# Design review: a minibinder against a VOC family protein

A methionine on an exposed strand lay at the center of the binding site on this target, a VOC family protein from Micrococcales. The binder was a 90-residue miniprotein, and each variant was compared with the baseline, the best design up to that point. All structures and effects on binding were computational predictions, not measurements.

Target sequence: MKATHTAADEEPVVLRSVAPVFSTANVGQWLEHYRSLGFDVEAHDEDYGFAALGPVELHVSRNPEHDPHTTAGCAYVDVSNADTVWRRWSTAPGGMNVEPSDTDYGIREGAHIDPDGNLLRFGHRL

Starting binder sequence: MSRTADFEQYRVEFILTGEELRLIIRDLDNPGAEPLIVTVTAENGSLQFKFEKDPTSSQLLLAARIIFGSPTFREMMGPIVGDEKFERNR

Co-folded model of the target and the binder:
Amino acid sequence: MKATHTAADEEPVVLRSVAPVFSTANVGQWLEHYRSLGFDVEAHDEDYGFAALGPVELHVSRNPEHDPHTTAGCAYVDVSNADTVWRRWSTAPGGMNVEPSDTDYGIREGAHIDPDGNLLRFGHRL
Amino acid sequence: MSRTADFEQYRVEFILTGEELRLIIRDLDNPGAEPLIVTVTAENGSLQFKFEKDPTSSQLLLAARIIFGSPTFREMMGPIVGDEKFERNR
């Protein structure tokens, strides 16, 4: 009587993280904006940069024809406290801020739009 | 003070009271829809938006496009926040 062997396990797909890649006409100015919000920033070169705050990482790619109308990006950021984020980001120059409010989908949510028109929605669960 | 100007398919009424600018944004391609109403103030070079109803991402981006692209917004809000905030080139 032969024993039936189980098939070998296939290696699962493992994703580690995701970083939104935003668009700007000027990487240095994008980096300075995010530094003013409290991000730790770094240029790869004149065409690419990184901004990190805690476990969240944002990237930026230079586009000389960047137009907030058509090439701006959007991301949602889960945060520990939307009001703390809003208060901190509202003290820095530049950009546009929306004060958090309670939504009908159970999130207290605010927003930040950077000088390039890139949108960060941010919130925490109620 | 009140001004009306068109931006893309939208008709925007700009109502300035003190240092507070209220925008009433109507979609001329969808005239039955409720207008988007946002109040804009400035604090330390940061623009603060307050929407009467929770905005969608599209509504947030529309408001941002008006800020970057409307000469009327620039004319009315520029004296309050400084004209350099509206420069587009780098």

That methionine was the target's M96. In the starting design, L47 and F49 of the binder's fifth strand rested against it, while their backbones paired with the target at G95 and N97. The binder's first helix also covered M96, along with the target's A111, I113 and L119.

## The paired strand and the loop before it

Scoring F49->L suggested far better binding to the target. Like the phenylalanine, leucine lay against the target's M96 and hydrogen bonded through its backbone to N97. The new contacts appeared in the preceding loop, where the binder's N44 bonded to the backbone of the target's S90 and touched T91. The smaller side chain may have let the strand and loop settle more closely. This variant became the baseline.

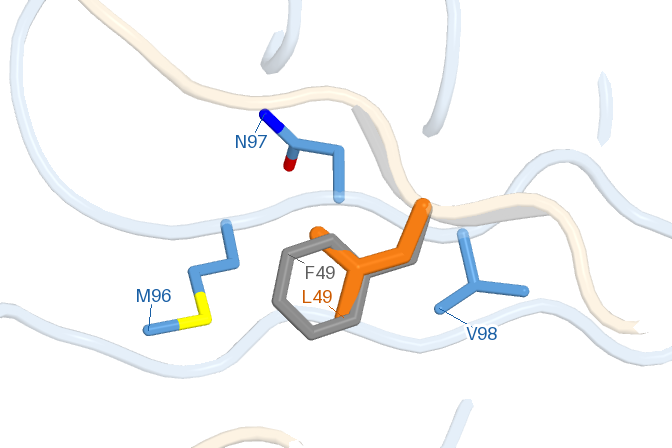
F49->L near the target's M96, N97 and V98, with the old side chain in gray, the new one in orange and target residues in blue. In every panel, a dashed line is a polar contact in that particular model; the discussion ignores those that don't recur across predictions.

The variant with L47->M and R88->V was a weaker predicted binder than the baseline. Methionine preserved the strand pairing and the contact with the target's M96, and valine, in the third helix, still met the target's P68. However, the binder's N44 lost its contacts and G45 lost its backbone bond to the target's G94, although the binder's S46 gained one to the target's S90. A displaced loop was a plausible cause, but neither mutation could be singled out.

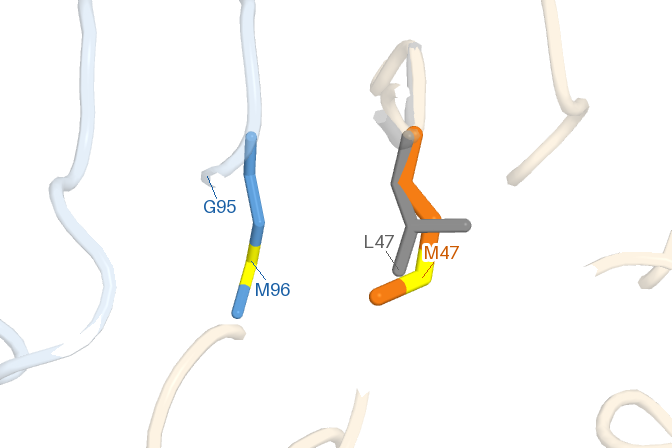
L47->M beside the target's G95 and M96.

I judged S46->E a loss for predicted binding. Serine, at the start of the strand, had touched the target's P93 and G94 and hydrogen bonded to N97. Glutamate instead lay against the target's A92 and P93 and bonded to the G94 backbone, while the binder's N44 and G45 lost their contacts. The longer, charged side chain seemed to fit only at the loop's expense.

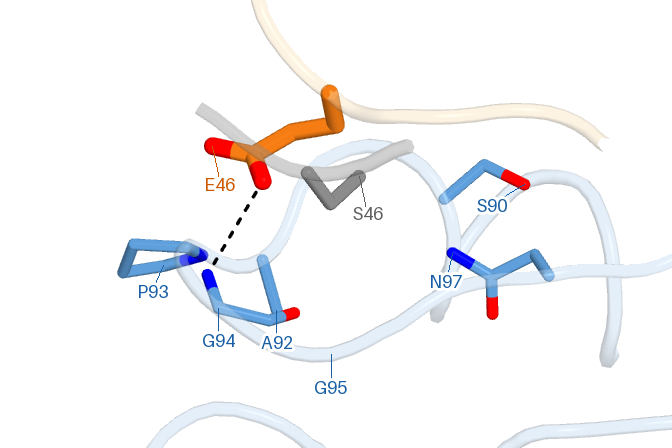
S46->E among the target's A92, P93, G94 and N97.

## The C-terminal tail

Checked in silico, R90->K looked like a wash. The binder's terminal arginine had only grazed the target's A25, N26 and Q29, and lysine hydrogen bonded to Q29 through its own backbone. Keeping the charge at such a peripheral position probably changed little.

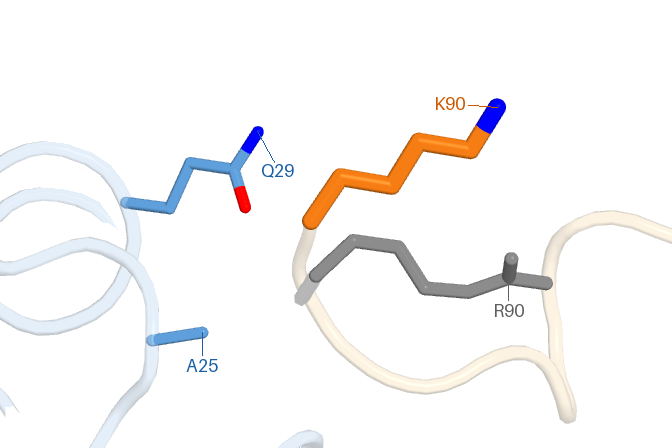
R90->K near the target's A25 and Q29.

N89->R seemed not to matter for modelled binding. Asparagine had touched the target's Q29 and D116 and hydrogen bonded to the latter. Arginine found no lasting partner, and the binder's R88 left the target's P68. These tail contacts apparently contributed little.

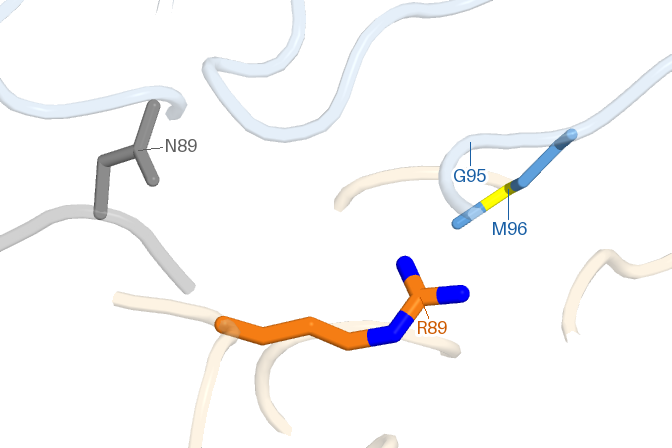
N89->R with the target's G95 and M96, the old binder superimposed on the new pose.

Scoring R88->V together with N89->T suggested unchanged binding. Valine kept the contact with the target's P68, while threonine stayed against the target's Q29 but gave up D116. Tolerance of R88->V here cast suspicion on L47->M in the earlier pair, although that mutation was never tested alone.

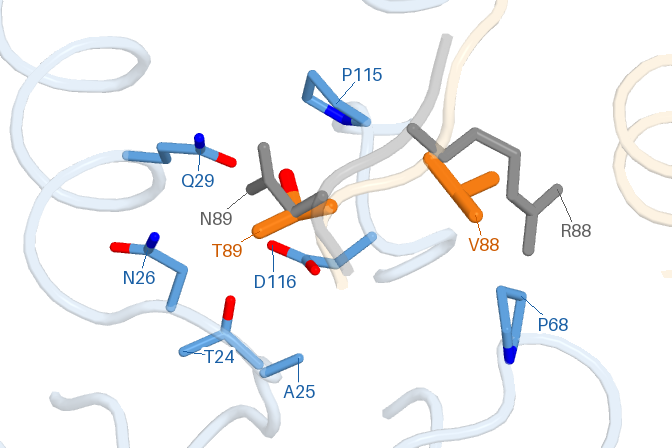
R88->V and N89->T near the target's Q29, P68, P115 and D116.

## The first helix and the strand beside it

The L61->H variant was about level with the baseline in predicted binding. Histidine retained leucine's contact with the target's L119 and added A72. Along the same helix, the binder's L60 reached the target's I113, and the binder's R65 hydrogen bonded to the target's H69. The position accepted a more polar ring, but the added contacts brought no clear benefit, so leucine stayed.

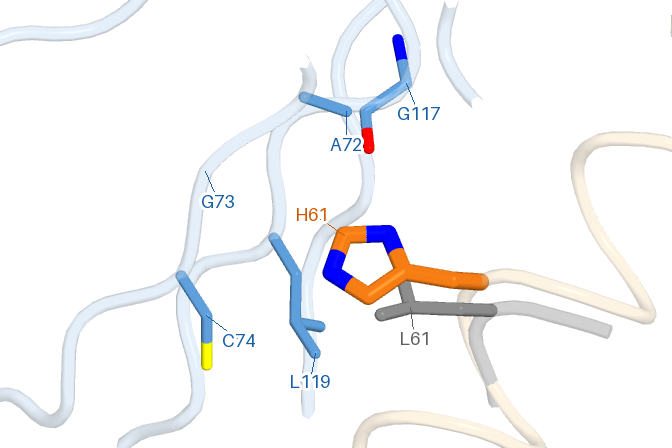
L61->H near the target's A72, C74 and L119.

I counted L47->S with S57->M as a large loss for predicted binding. The binder's S47 still paired with the target's strand and touched M96, while M57 merely leaned on the target's R121, where serine had made a hydrogen bond. The binder's N44 lost its contacts, S46 traded the target's N97 for the S90 backbone, and the binder's F68 gained the target's P68. Thinner hydrophobic cover on M96 or the missing bond to R121 could each have contributed.

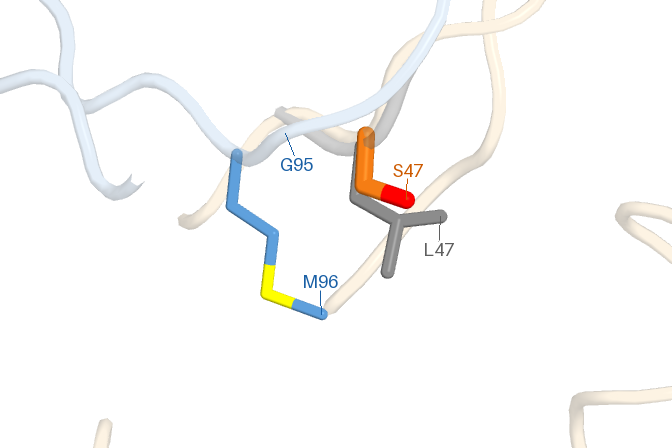
L47->S beside the target's G95 and M96.

In silico, S46->Y looked like a severe downgrade. Tyrosine abandoned serine's bond to the target's N97, spreading over T91, A92 and P93 and bonding to the T91 backbone. As with glutamate, the binder's N44 and G45 came away from the target, which strengthened the inference that large side chains here displaced the loop.

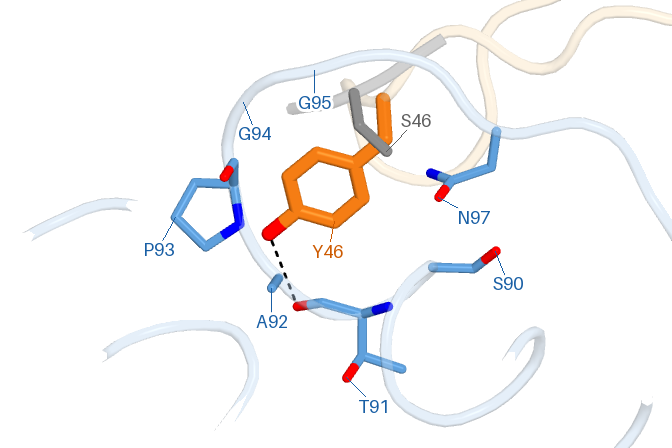
S46->Y among the target's T91, A92, P93 and N97.

L60->F seemed to hurt modelled binding badly. Leucine had sat against the target's A111 and L119, and phenylalanine extended that footprint to V98 and R121. Meanwhile, the binder's R88 shifted from the target's P68 to P115, and the binder's N89 stopped packing against the target's Q29 and D116. Although the ring touched more of the target, it may have been too bulky for the helix to seat well.

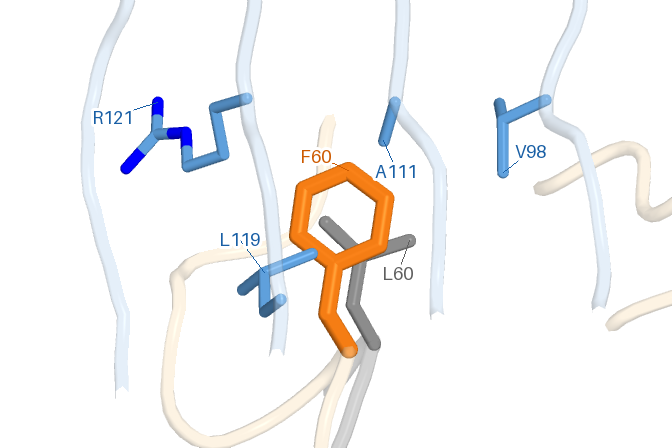
L60->F against the target's V98, A111, L119 and R121.

Scoring L60->V with R90->S suggested poorer binding. Valine touched the target's I113 in place of A111 and L119. The terminal serine made no stable contact, and the binder's N89 let go of the target's Q29 and D116. Since the tail had tolerated other changes, valine's shorter reach was the likelier cause, though the pair did not isolate it.

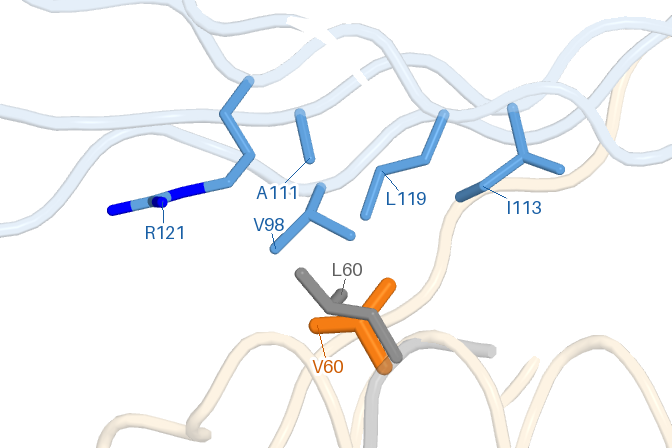
L60->V near the target's A111, I113 and L119.

## Around the target's G95 and M96

The K85->W variant was a stronger predicted binder than the baseline. Lysine, in the third helix, had made no persistent contact. Tryptophan lay across the target's G94, G95 and M96 and hydrogen bonded to the G95 backbone. Glycines leave the backbone open, which probably suited a flat indole ring with its own hydrogen bond donor. The binder's F68 also gained the target's I113, while the binder's R88 and N89 shed some contacts. K85->W joined F49->L in the baseline.

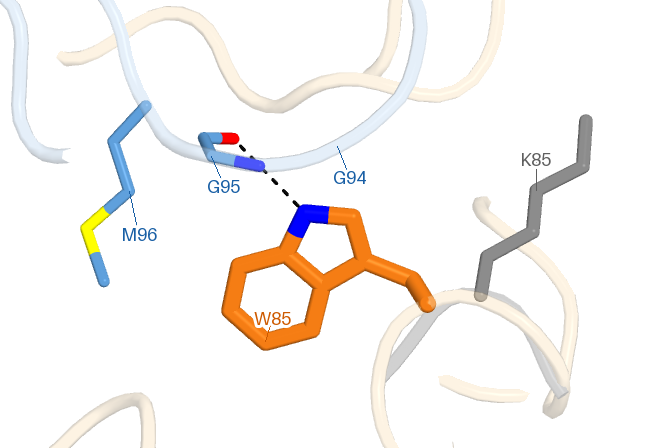
K85->W at the target's G94, G95 and M96.

I rated L47->Q a loss for predicted binding. Glutamine maintained the backbone bonds to the target's G95 and N97 but no longer touched M96, and the binder's W85 slipped off the target's G94. This suggested that position 47 contributed through its hydrophobic side chain as well as through strand pairing.

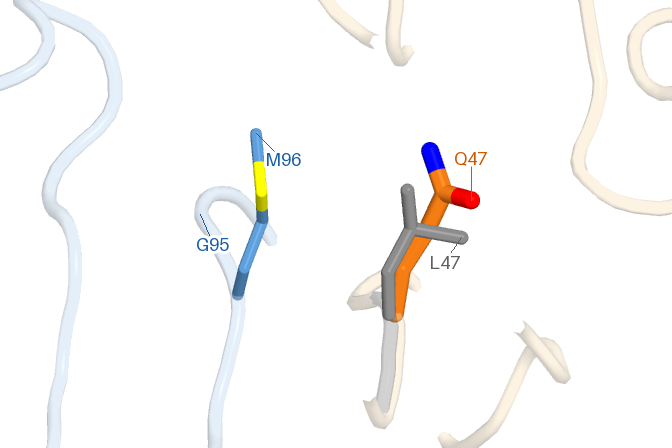
L47->Q beside the target's G95 and M96.

## The rim of the site and the helix face

Checked computationally, D54->A looked like an even trade. Aspartate, in the loop between the binder's strand and first helix, had hydrogen bonded to the target's S101. Alanine only brushed S101 and T103. The bond may have been worth little at the rim, where water can supply a substitute.

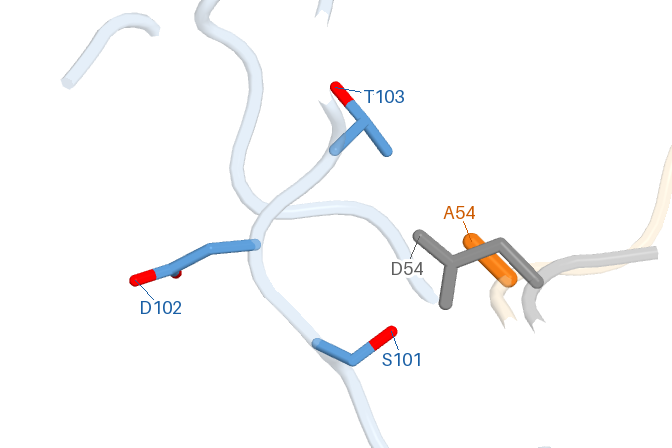
D54->A near the target's S101, D102 and T103.

D54->L seemed to make no real difference to modelled binding. Leucine also gave up the bond to the target's S101 and rested on T103 instead. With small and large nonpolar side chains both matching aspartate, the position appeared permissive, and D54 was retained.

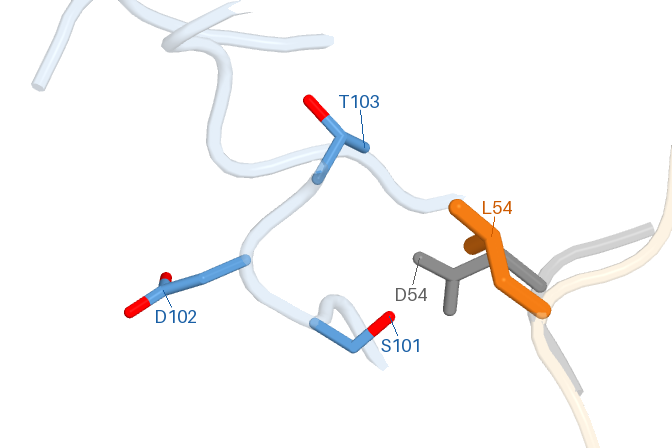
D54->L near the target's S101, D102 and T103.

Scoring S57->Q with F68->R, at opposite ends of the first helix, suggested better binding. Glutamine preserved the hydrogen bond to the target's R121 and added packing against L119. Arginine gave up phenylalanine's contacts with the target's M96, I113, P115 and G117 and met P68 instead. The binder's L60 took over from A64 against the target's I113, and the binder's R88 touched the target's Q29 and bonded to its backbone.

Glutamine's longer reach may have helped, but the contacts did not explain why losing the aromatic packing was tolerated, and neither mutation could be credited alone. Both entered the baseline.

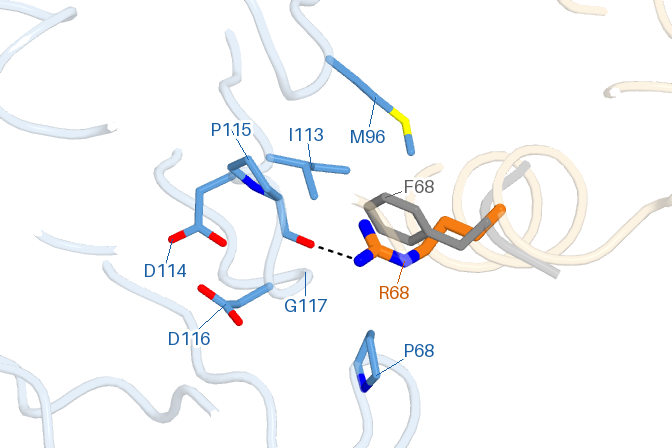
F68->R near the target's P68, M96, I113, P115 and G117.

The S46->N variant was essentially no different from the baseline in predicted binding. Serine by then touched only the target's P93. Asparagine kept that contact and hydrogen bonded to the target's N97 and the backbones of S90 and A92, while the binder's N89 bonded to the target's G95 backbone. Unlike glutamate and tyrosine, this compact residue left the binder's N44 and G45 contacts intact, perhaps explaining why it was tolerated. It was not carried forward.

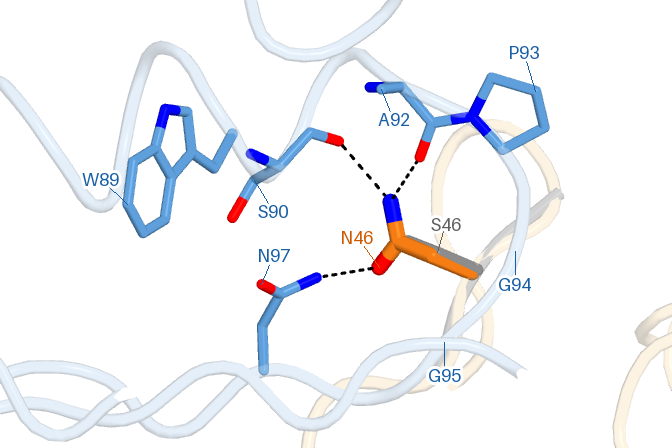
S46->N among the target's S90, A92, P93 and N97.

I called Q9->N with L60->I neutral for predicted binding. Binder position 9 had no lasting target contact in either form. Isoleucine held the target's I113 but lost L119. Along the strand, the binder's Q48 gained the target's N97, and the binder's L49 touched the target's V98 and paired with the E99 backbone. Isoleucine may have sufficed because it matches leucine in size. Neither mutation was kept.

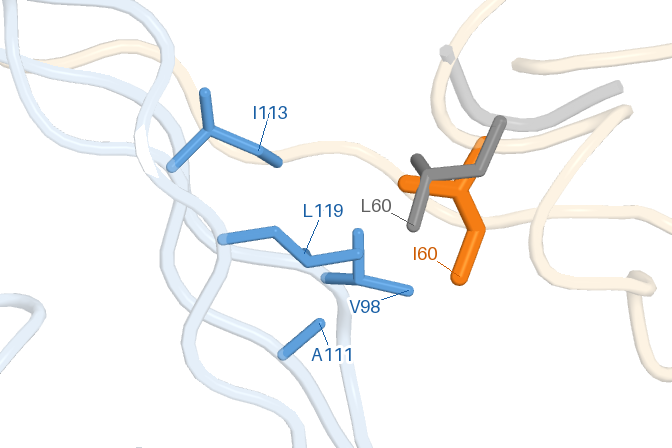
L60->I near the target's V98, A111, I113 and L119.

## The interface as a whole

The best design carried F49->L, S57->Q, F68->R and K85->W. It was predicted to bind far better than the starting design, and its interface was modelled with confidence.

Final binder sequence: MSRTADFEQYRVEFILTGEELRLIIRDLDNPGAEPLIVTVTAENGSLQLKFEKDPTQSQLLLAARIIRGSPTFREMMGPIVGDEWFERNR

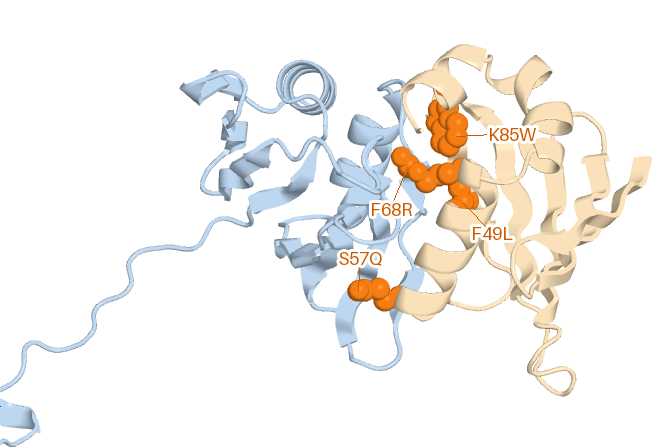
The final complex, with the target in pale blue, the binder in pale orange and side chains that differ from the start as orange spheres.

The predictions favored a binder that paired its strand with the target's G95 and N97 and surrounded M96 with hydrophobic side chains. On the binder, that meant leucines at 47 and 49, A64 and I67 from the helix, and a tryptophan at 85 over the target's adjacent glycines. Binder position 60 did best with a leucine-sized aliphatic residue, and position 46 with a compact polar one that left N44 and G45 in place. Glutamine at 57, bonded to the target's R121, was favored in combination with arginine at 68.

The predictions argued against glutamate or tyrosine at binder position 46, glutamine at 47 and phenylalanine at 60. Methionine or serine at 47, methionine at 57 and valine at 60 were also suspect, though seen only in pairs. Binder positions 54, 61, 89 and 90 accepted substitutions without improving, and extra contacts alone were a poor guide to predicted binding.